The target was the flagellar export protein FliJ from Halocynthiibacter: MKRRNLEKLKILAKLKLDTELGKLKALESANQILSEEFTSLAQSAACYGTDTDIETTIAYCELSSRWNDWRSMRAVEINTERSNIMAEIDAQKNKAAKAFGQTQALKSLSKSKNSR

The starting binder was this nanobody, numbered sequentially along its chain: QVQLVESGGGPVEAGGSLRLSCAASGRGVDEYNLAWFRQAPGKEREFLSVLLPATGYTSIADSVKGRFTMSRDPAKITVYLQMNGLKPEDTAVYYCAADLTGRVGNIVMGAGELDWGQGTQVTVSS

This is the structural model for those sequences.
């Protein structure tokens, strides 16, 4: 009777641990996706004054400036979301550590009963 | 609020290719994260890919990286999942999802207030 209940608790604790680790992995994946999007923004557009006439050069410089402004704003948005996700990761690590400790406590109880 | 219609599924031989389409419509749909998921019989839904609307950046899950790619029709809010080198284990119902919050964490977890399409069946025979 009590051995069957202990085995049920071990199964539930393992399921909870797997759930919390799964959530942690998803948050880490979201942070990675945003990091990769940020990296894709790293290249800025340069303004060139070559053999092209001055009106064409001015147009390129204006477009480049607008592009760089947009890239800067998107980068800020990405880093803001990553900061929020990093806080969620820290909280989720605590939940996973608690769930892991529960599995270890039940494992120790099983060893105690079996070592007779 | 957002309507998602998947199409392009069907039977295919192992090693073959399919392109799935998701036609997205609704107010503000061009600002939503759009994603592909699949669900094999008896399994939980699996995240496959996401498109981030601001940059058009796409990310592919490691389990299918190198075989699947996601893309978007720039003239319409239609996203595609190109599936190459299909295997029998790819047999599943494939779903398109939209994340109204704009939070990448929500769509990667498949959690919260996602809008889902009806799904399209892909069956890969050996």

All structures and binding changes described here were predicted by computation, and none was measured.

## Round 1: L100K/G105L

Our calculations indicated that L100K/G105L, both in the binder's CDR3 loop, favored complex formation. G105 had only grazed the target's A30 and E81. Leucine settled against A26, L27 and A30, while its backbone hydrogen-bonded to E81. Position 100 made no lasting target contact as either leucine or lysine. Covering a nonpolar patch with L105 therefore seemed the likelier source of the gain, although the edits were not tested separately. Both entered the template, the best design so far and the base for further edits.

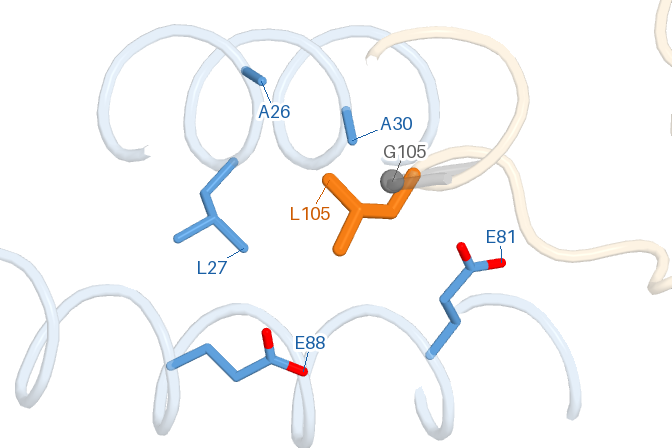
G105L, with the old residue in gray, the new one in orange, and target residues A26, L27, A30 and E81 in blue. These views use one predicted model apiece and draw its polar contacts as dashes; the description keeps to bonds found in a majority of the models.

## Round 2: L52K/G102D/L105W

When introduced into the template, L52K/G102D/L105W severely impaired predicted binding. The binder's L52, in CDR2, had rested against the target's E37, and G102 had skimmed E81. The variant could not be placed reliably, leaving its contacts unknown. Aspartate may have been repelled by E81, or tryptophan may have fitted poorly where L105 had sat. None of the edits was kept.

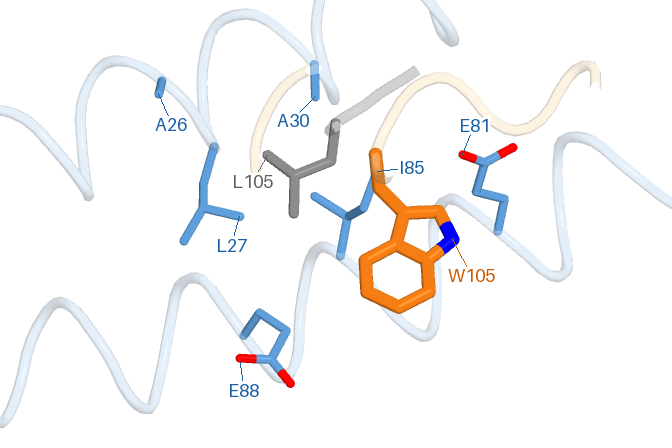
L105W beside target residues A26, L27, A30, E81 and I85.

## Round 3: P53A/Y57H/R103D

In simulations of the complex, the P53A/Y57H/R103D variant was predicted to bind far less favorably than the template. The binder's Y57 had lain across the target's E36 and E37, hydrogen-bonding to E36, whereas R103 had only brushed E81 and P53 had no stable contact. No trustworthy bound structure emerged. A smaller ring at 57, a negative charge near E81 or a loop loosened by losing proline could each have contributed. The template stood.

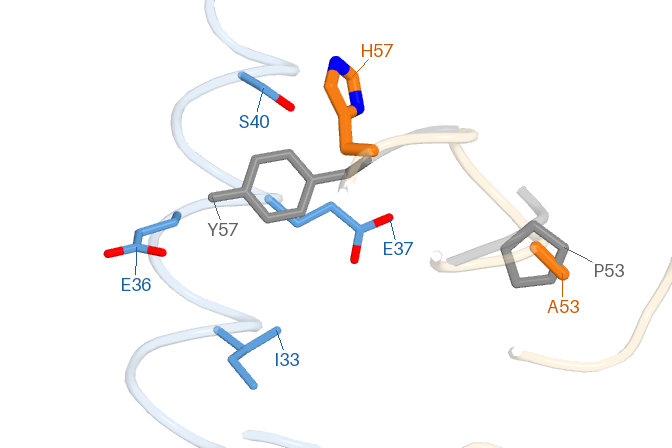
Y57H and P53A, overlaid on the template's pose, with target residues I33, E36, E37 and S40.

## Round 4: T55R/Y57F/S59L

With T55R/Y57F/S59L included, the binder was expected to fall far short of the template. All three edits removed a hydroxyl group from CDR2. T55 had hydrogen-bonded to the target's E37 and nestled against L41 and W70, Y57 had bonded to E36, and S59 had touched I33. The new binding geometry was too uncertain to interpret, though a long arginine in threonine's snug spot was one plausible problem. The set was dropped.

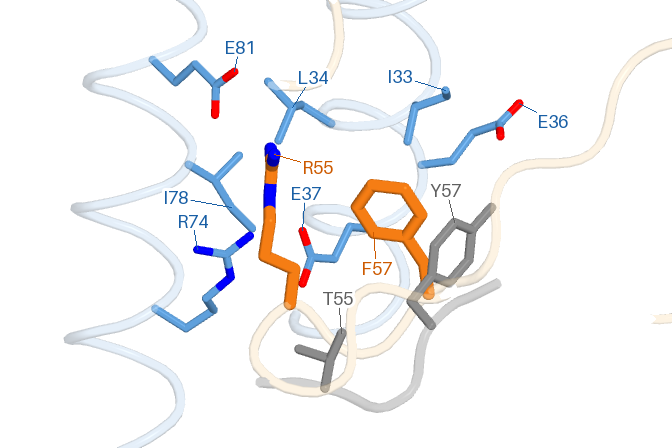
T55R and Y57F, superimposed on the template's pose, near target residues I33, E36, E37 and R74.

## Round 5: L52S/A54K/L105A

The calculations showed L52S/A54K/L105A disfavoring complex formation. That was despite new polar contacts: S52 hydrogen-bonded to the target's E37, and K54 formed a salt bridge with E77. The binder's T55 also picked up R74. In exchange, L52's packing against E37 and A54's against W70 and R74 disappeared, and A105 touched only I85, giving up leucine's patch and the backbone bond to E81. The lost packing may have outweighed polar bonds that must compete with water. The template was unchanged.

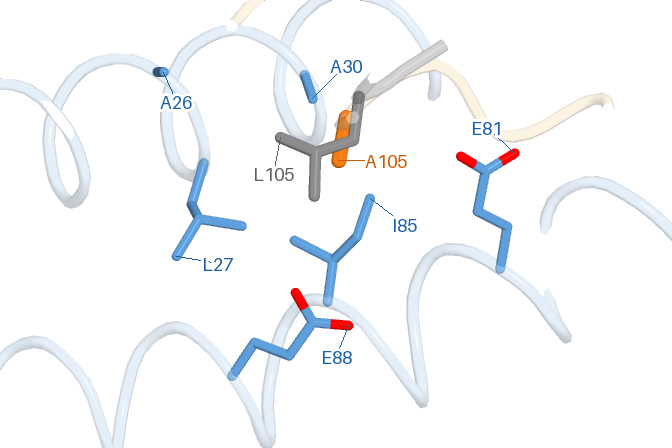
L105A among target residues A26, L27, A30, E81 and I85.

## Round 6: A54S/V104F/L105S

Introducing A54S/V104F/L105S sharply weakened modelled binding. The binder's V104 had sat among the target's A30, I33 and L34, its backbone bonded to E81. With no dependable structure for the variant, the cause could only be inferred. Phenylalanine might have overfilled valine's site, while the two serines put polar groups where nonpolar side chains had met the target. The edits were discarded.

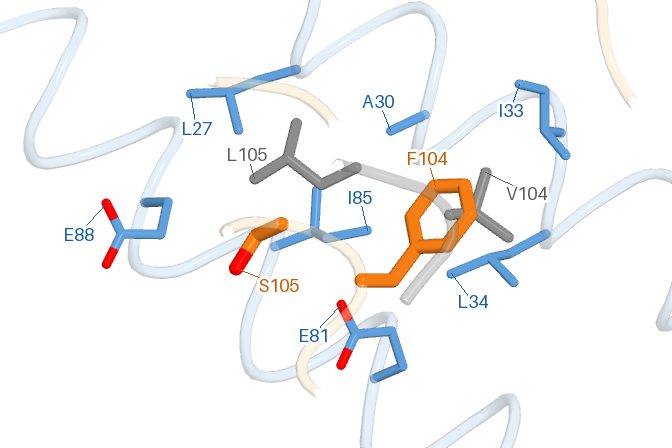
V104F and L105S with target residues L27, A30, I33, L34 and E81.

## Round 7: R103N/L105E/V108T

In the simulated complex, R103N/L105E/V108T had much less favorable computed binding than the template. The binder's L105 and V108 had together covered the target's A26 and A30, with R103 at the fringe of E81. No convincing arrangement was found for the variant. Alanine's methyl group offers nothing to a charge or a hydroxyl, so glutamate and threonine probably suited this patch poorly, and E81 may also have repelled E105. Nothing was carried forward.

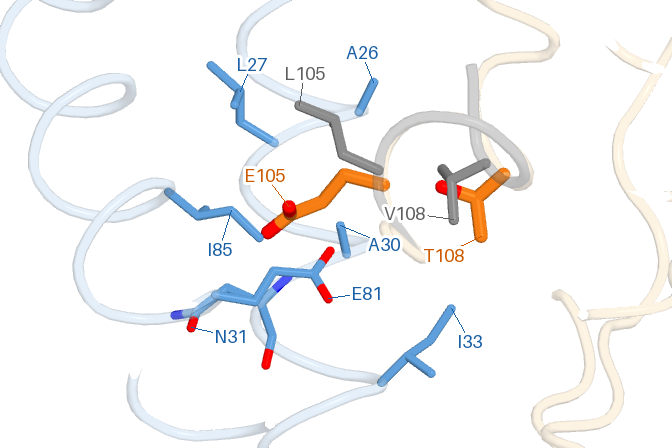
L105E and V108T, laid over the template's pose, near target residues A26, L27, A30 and E81.

## Round 8: A54L/S59D/G102N

As long as it carried A54L/S59D/G102N, the binder was predicted to underperform the template by a wide margin. Its A54 had fitted against the target's W70 and R74, S59 against I33, and G102 had lain just within reach of E81. The variant's placement was unresolved. Leucine could have crowded W70, and aspartate at 59 could have been unwelcome near nonpolar I33 and acidic E36. The template was retained.

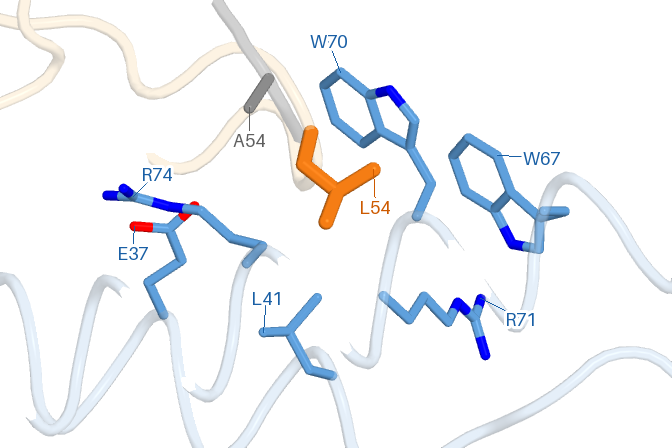
A54L with target residues E37, L41, W67, W70 and R74.

## Round 9: L52N/Y57R/V104L

Our calculations indicated that L52N/Y57R/V104L strongly disfavored complex formation. The binder's L52 and Y57 had both leaned on the target's E37, while V104 had occupied the site formed by A30, I33 and L34. Arginine might look a natural partner for E36 and E37, but no reliable complex emerged to support that pairing. Losing the ring and reshaping two aliphatic contacts perhaps cost more than charge could repay. These edits were set aside.

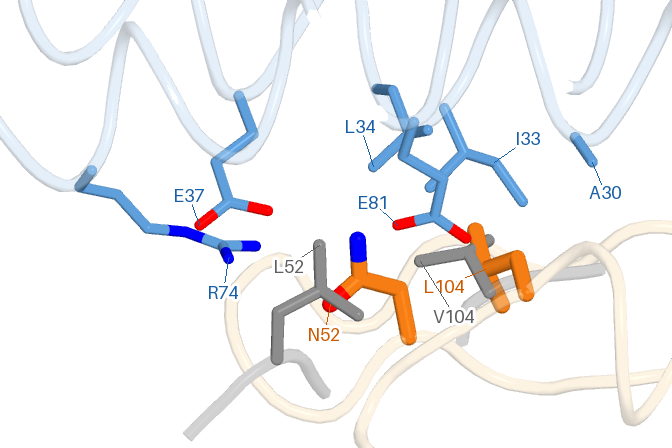
V104L and L52N beside target residues A30, I33, L34 and E37.

## Round 10: T55Y/L105Y

Once in the binder, T55Y/L105Y reduced predicted binding. Y55 preserved the hydrogen bond to the target's E37 and the contacts with L41 and W70, but no longer packed against E37. Y105 held on to L27 and the backbone bond to E81, and reached I85 and E88, hydrogen-bonding to the latter. It left A26 and A30, however. Uncovering those alanines may have mattered, but the contacts did not clearly explain the decline. Neither tyrosine was adopted.

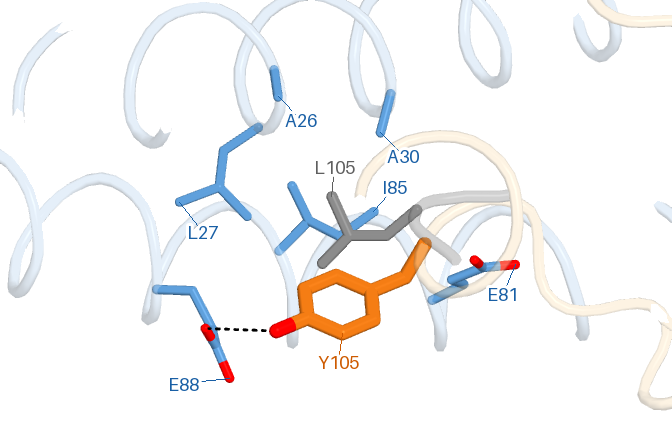
L105Y with target residues A26, L27, A30, I85 and E88.

## Round 11: R103N/V104I/L105G

Simulations predicted that the R103N/V104I/L105G variant would bind less favorably than the template. I104 reproduced valine's contacts, and N103 stayed peripheral, just brushing the target's E81 and E88. The conspicuous change was at 105, where glycine surrendered leucine's packing and the backbone bond to E81, retaining only a faint touch on A30. This mirrored round 1 and reinforced the inference that leucine was useful there. The template remained in place.

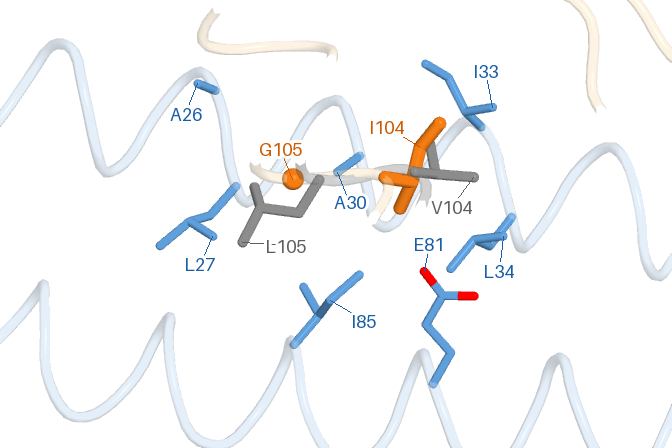
V104I and L105G near target residues A26, L27, A30, I33 and L34.

## Round 12: S59R/R103K/L105F

With S59R/R103K/L105F present, the binder was expected to trail the template. R59 kept its contact with the target's I33 and added a salt bridge to E36, and K103 lay against E81. Meanwhile, F105 retained A26 and L27 but lost A30 and the backbone bond to E81. The binder's V108 also came off A30, and framework residue F47 came off I33. A new salt bridge again seemed unable to offset a poorer nonpolar fit, and the variant was dropped.

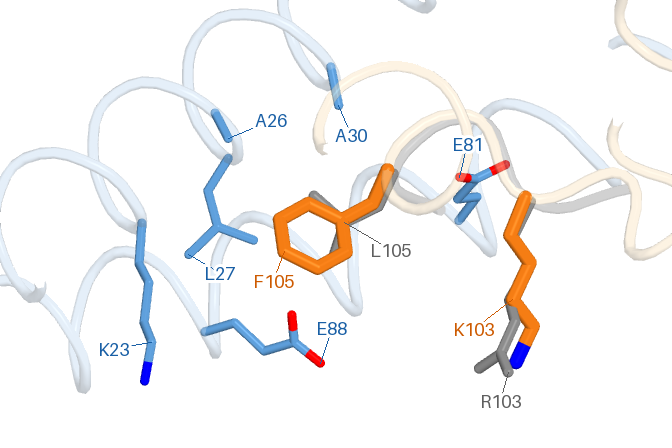
L105F and R103K with target residues A26, L27, A30 and E81.

## Round 13: A54V/G102S/L105W

By our calculations, A54V/G102S/L105W made complex formation far less favorable. Each edit added bulk: at 54 against the target's W70 and R74, at 102 near E81, and at 105 over A26, L27 and A30. Crowding was a reasonable guess, but there was no credible structure to check. Tryptophan at 105 had now appeared in two large losses, both times alongside other edits. The template stayed.

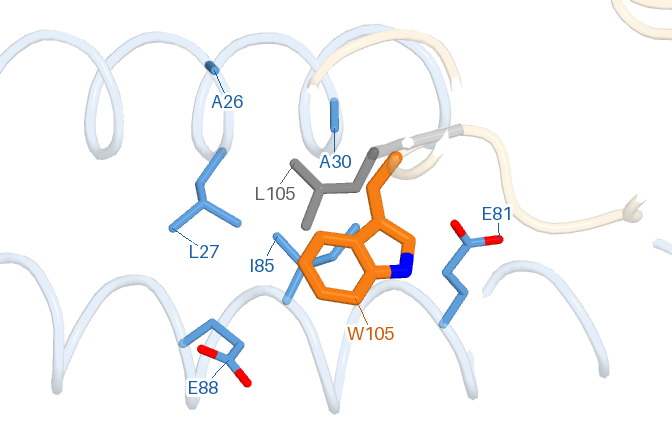
L105W shown against target residues A26, L27, A30, I85 and E88.

## Round 14: T55M/S59L/V108E

Adding T55M/S59L/V108E to the binder greatly impaired computed binding. The new contacts could not be established. Methionine lacked the hydroxyl with which T55 had bonded to the target's E37, and leucine needed more room than S59 beside I33. Glutamate also put a charge where V108 had covered A26 and A30, probably an expensive place to shed water. All three were rejected.

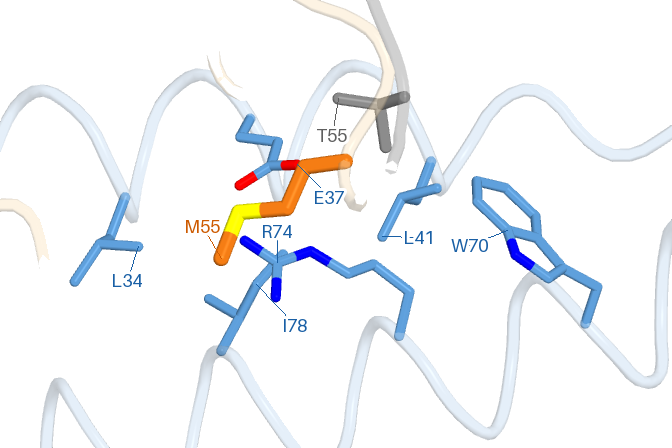
T55M, mapped onto the template's pose, among target residues E37, L41, W70 and R74.

## Round 15: R103S/M109R/A111V

In simulations with the target, the R103S/M109R/A111V variant was predicted to bind more favorably than the template. M109 had scarcely reached the target's A26, whereas R109 formed a salt bridge with E88. S103 grazed E81 much as arginine had, and position 111 had no persistent contact before or after. The binder's L105 lost its packing against A26. Recruiting an underused position for a charge pair may have helped, though its share could not be isolated. All three edits joined the template.

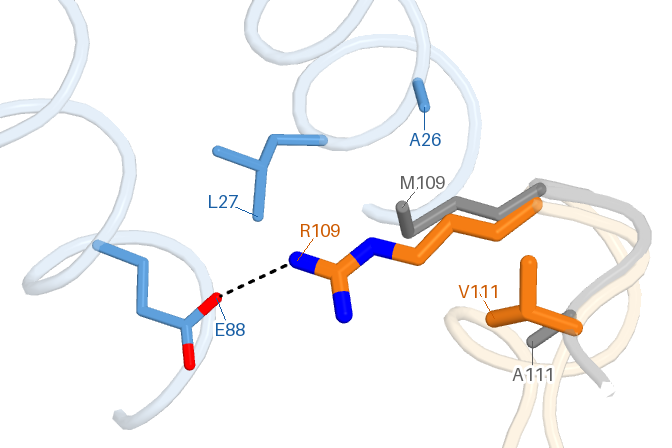
M109R and A111V with target residues A26, L27 and E88.

## Round 16: Y57F/D99T/G102N

With Y57F/D99T/G102N included, the binder was predicted to outbind the updated template. F57 gave up tyrosine's hydrogen bond to the target's E36, but still lay across E36 and E37 and now met I33. E36 found other partners in the binder, a hydrogen bond from S59 and a salt bridge from framework residue K65. N102 gained a backbone hydrogen bond with the target's R74, while position 99 remained without a steady contact.

Elsewhere, the binder's T55 let go of E37 and touched W67, and V50 left I33. The gain appeared to reflect a resettling of the interface, and the three edits were carried forward. Y57F and G102N had each belonged to a heavily losing set, a reminder that a group's result need not apply to every member.

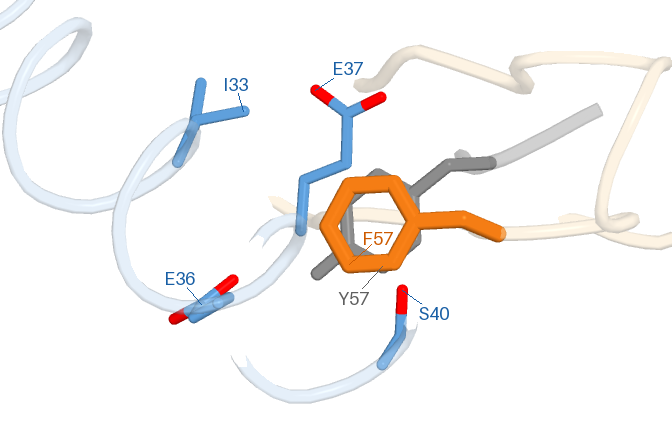
Y57F beside target residues I33, E36, E37 and S40.

## Round 17: D30G/N106A/E113D

Our calculations found D30G/N106A/E113D roughly neutral toward complex formation. Binder position 30, in CDR1, and positions 106 and 113, in CDR3, had no sustained contact with the target before or after editing, which probably explained the indifference. The round 16 template was kept.

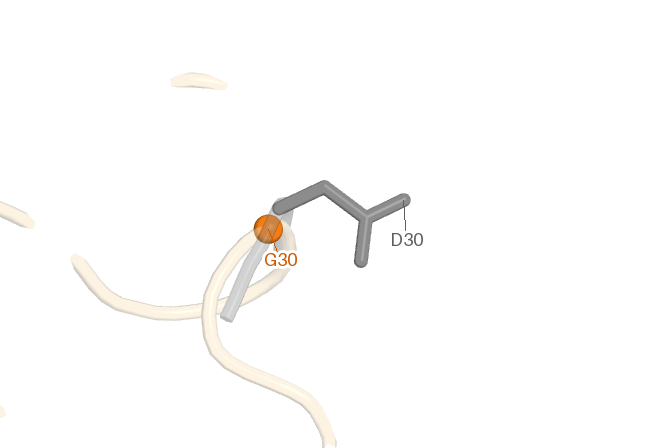
D30G on the binder, with no target residue near enough to draw.

## Round 18: S59R/N102D/S103F

When built into the template, S59R/N102D/S103F worsened predicted binding. R59 formed a salt bridge with the target's E36, but K65 lost its own. D102 preserved the backbone bond to R74 while bringing a negative charge close to E77. F103 rested against E81, replacing the hydrogen bond that S103 made in this template. The binder's V50 regained I33, but F57 lost it, and T55 lost W67. Charge repulsion and the missing hydrogen bonds were plausible costs, and the edits were not kept.

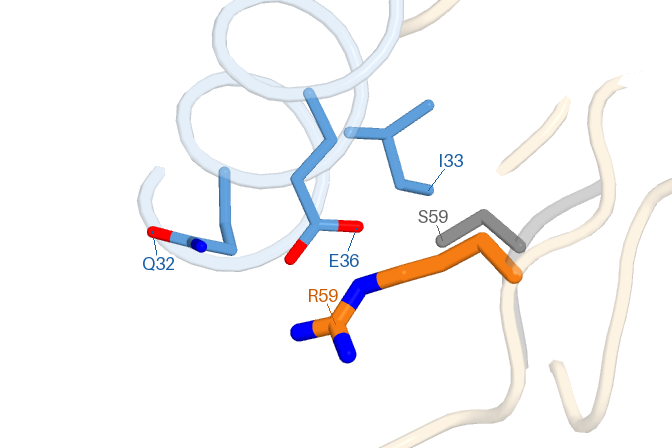
S59R next to target residues Q32, I33 and E36.

## The resulting design

The best design was the round 16 template, which carried Y57F/D99T/L100K/G102N/R103S/G105L/M109R/A111V. It was predicted to bind far better than the starting nanobody, with a confidently modelled interface.

Its sequence was: QVQLVESGGGPVEAGGSLRLSCAASGRGVDEYNLAWFRQAPGKEREFLSVLLPATGFTSIADSVKGRFTMSRDPAKITVYLQMNGLKPEDTAVYYCAATKTNSVLNIVRGVGELDWGQGTQVTVSS

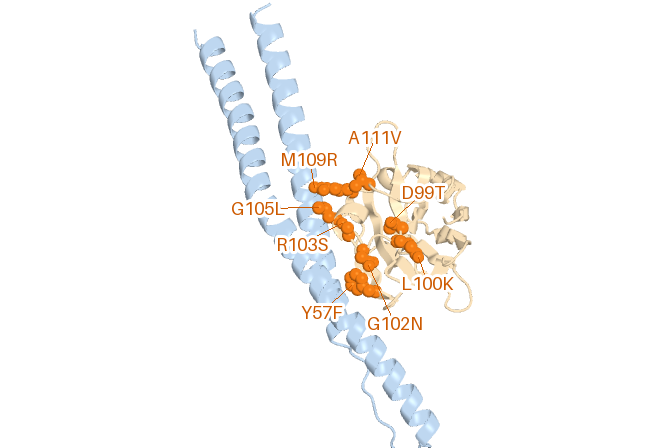
The whole final complex, with the target in pale blue, the binder in pale orange and side chains that differ from the start as orange spheres.

## What FliJ wants from a binder

The predictions favored medium-sized aliphatic side chains on the nonpolar face of the target's helices. In CDR3, V104 covered A30, I33 and L34, L105 covered L27, A30 and I85, and V108 covered A26 and A30. Polar bonds bordered this patch: the target's E81 engaged S103 and the backbone at 104 and 105, and its R74 made a backbone hydrogen bond with N102. Arginine at 109 arrived with a gain, but its salt bridge to E88 was absent from the final interface, leaving its role uncertain.

In CDR2, the favored arrangement had small residues, A54 and T55, against the target's W70, leucine at 52 against E37, and an aromatic ring at 57 across I33, E36 and E37. The binder's small, polar S59 shared E36 with K65, while F47 helped cover I33.

Because edits came in groups, the warnings are tendencies. The predictions went against sets that enlarged 54, 55, 59 or 104, swapped L105 for something smaller, aromatic or charged, made 52 or 108 polar, or placed acidic side chains near the target's E36, E77 or E81. They favored close nonpolar packing around A30 and I33, with new charge pairs added only where that packing largely survived.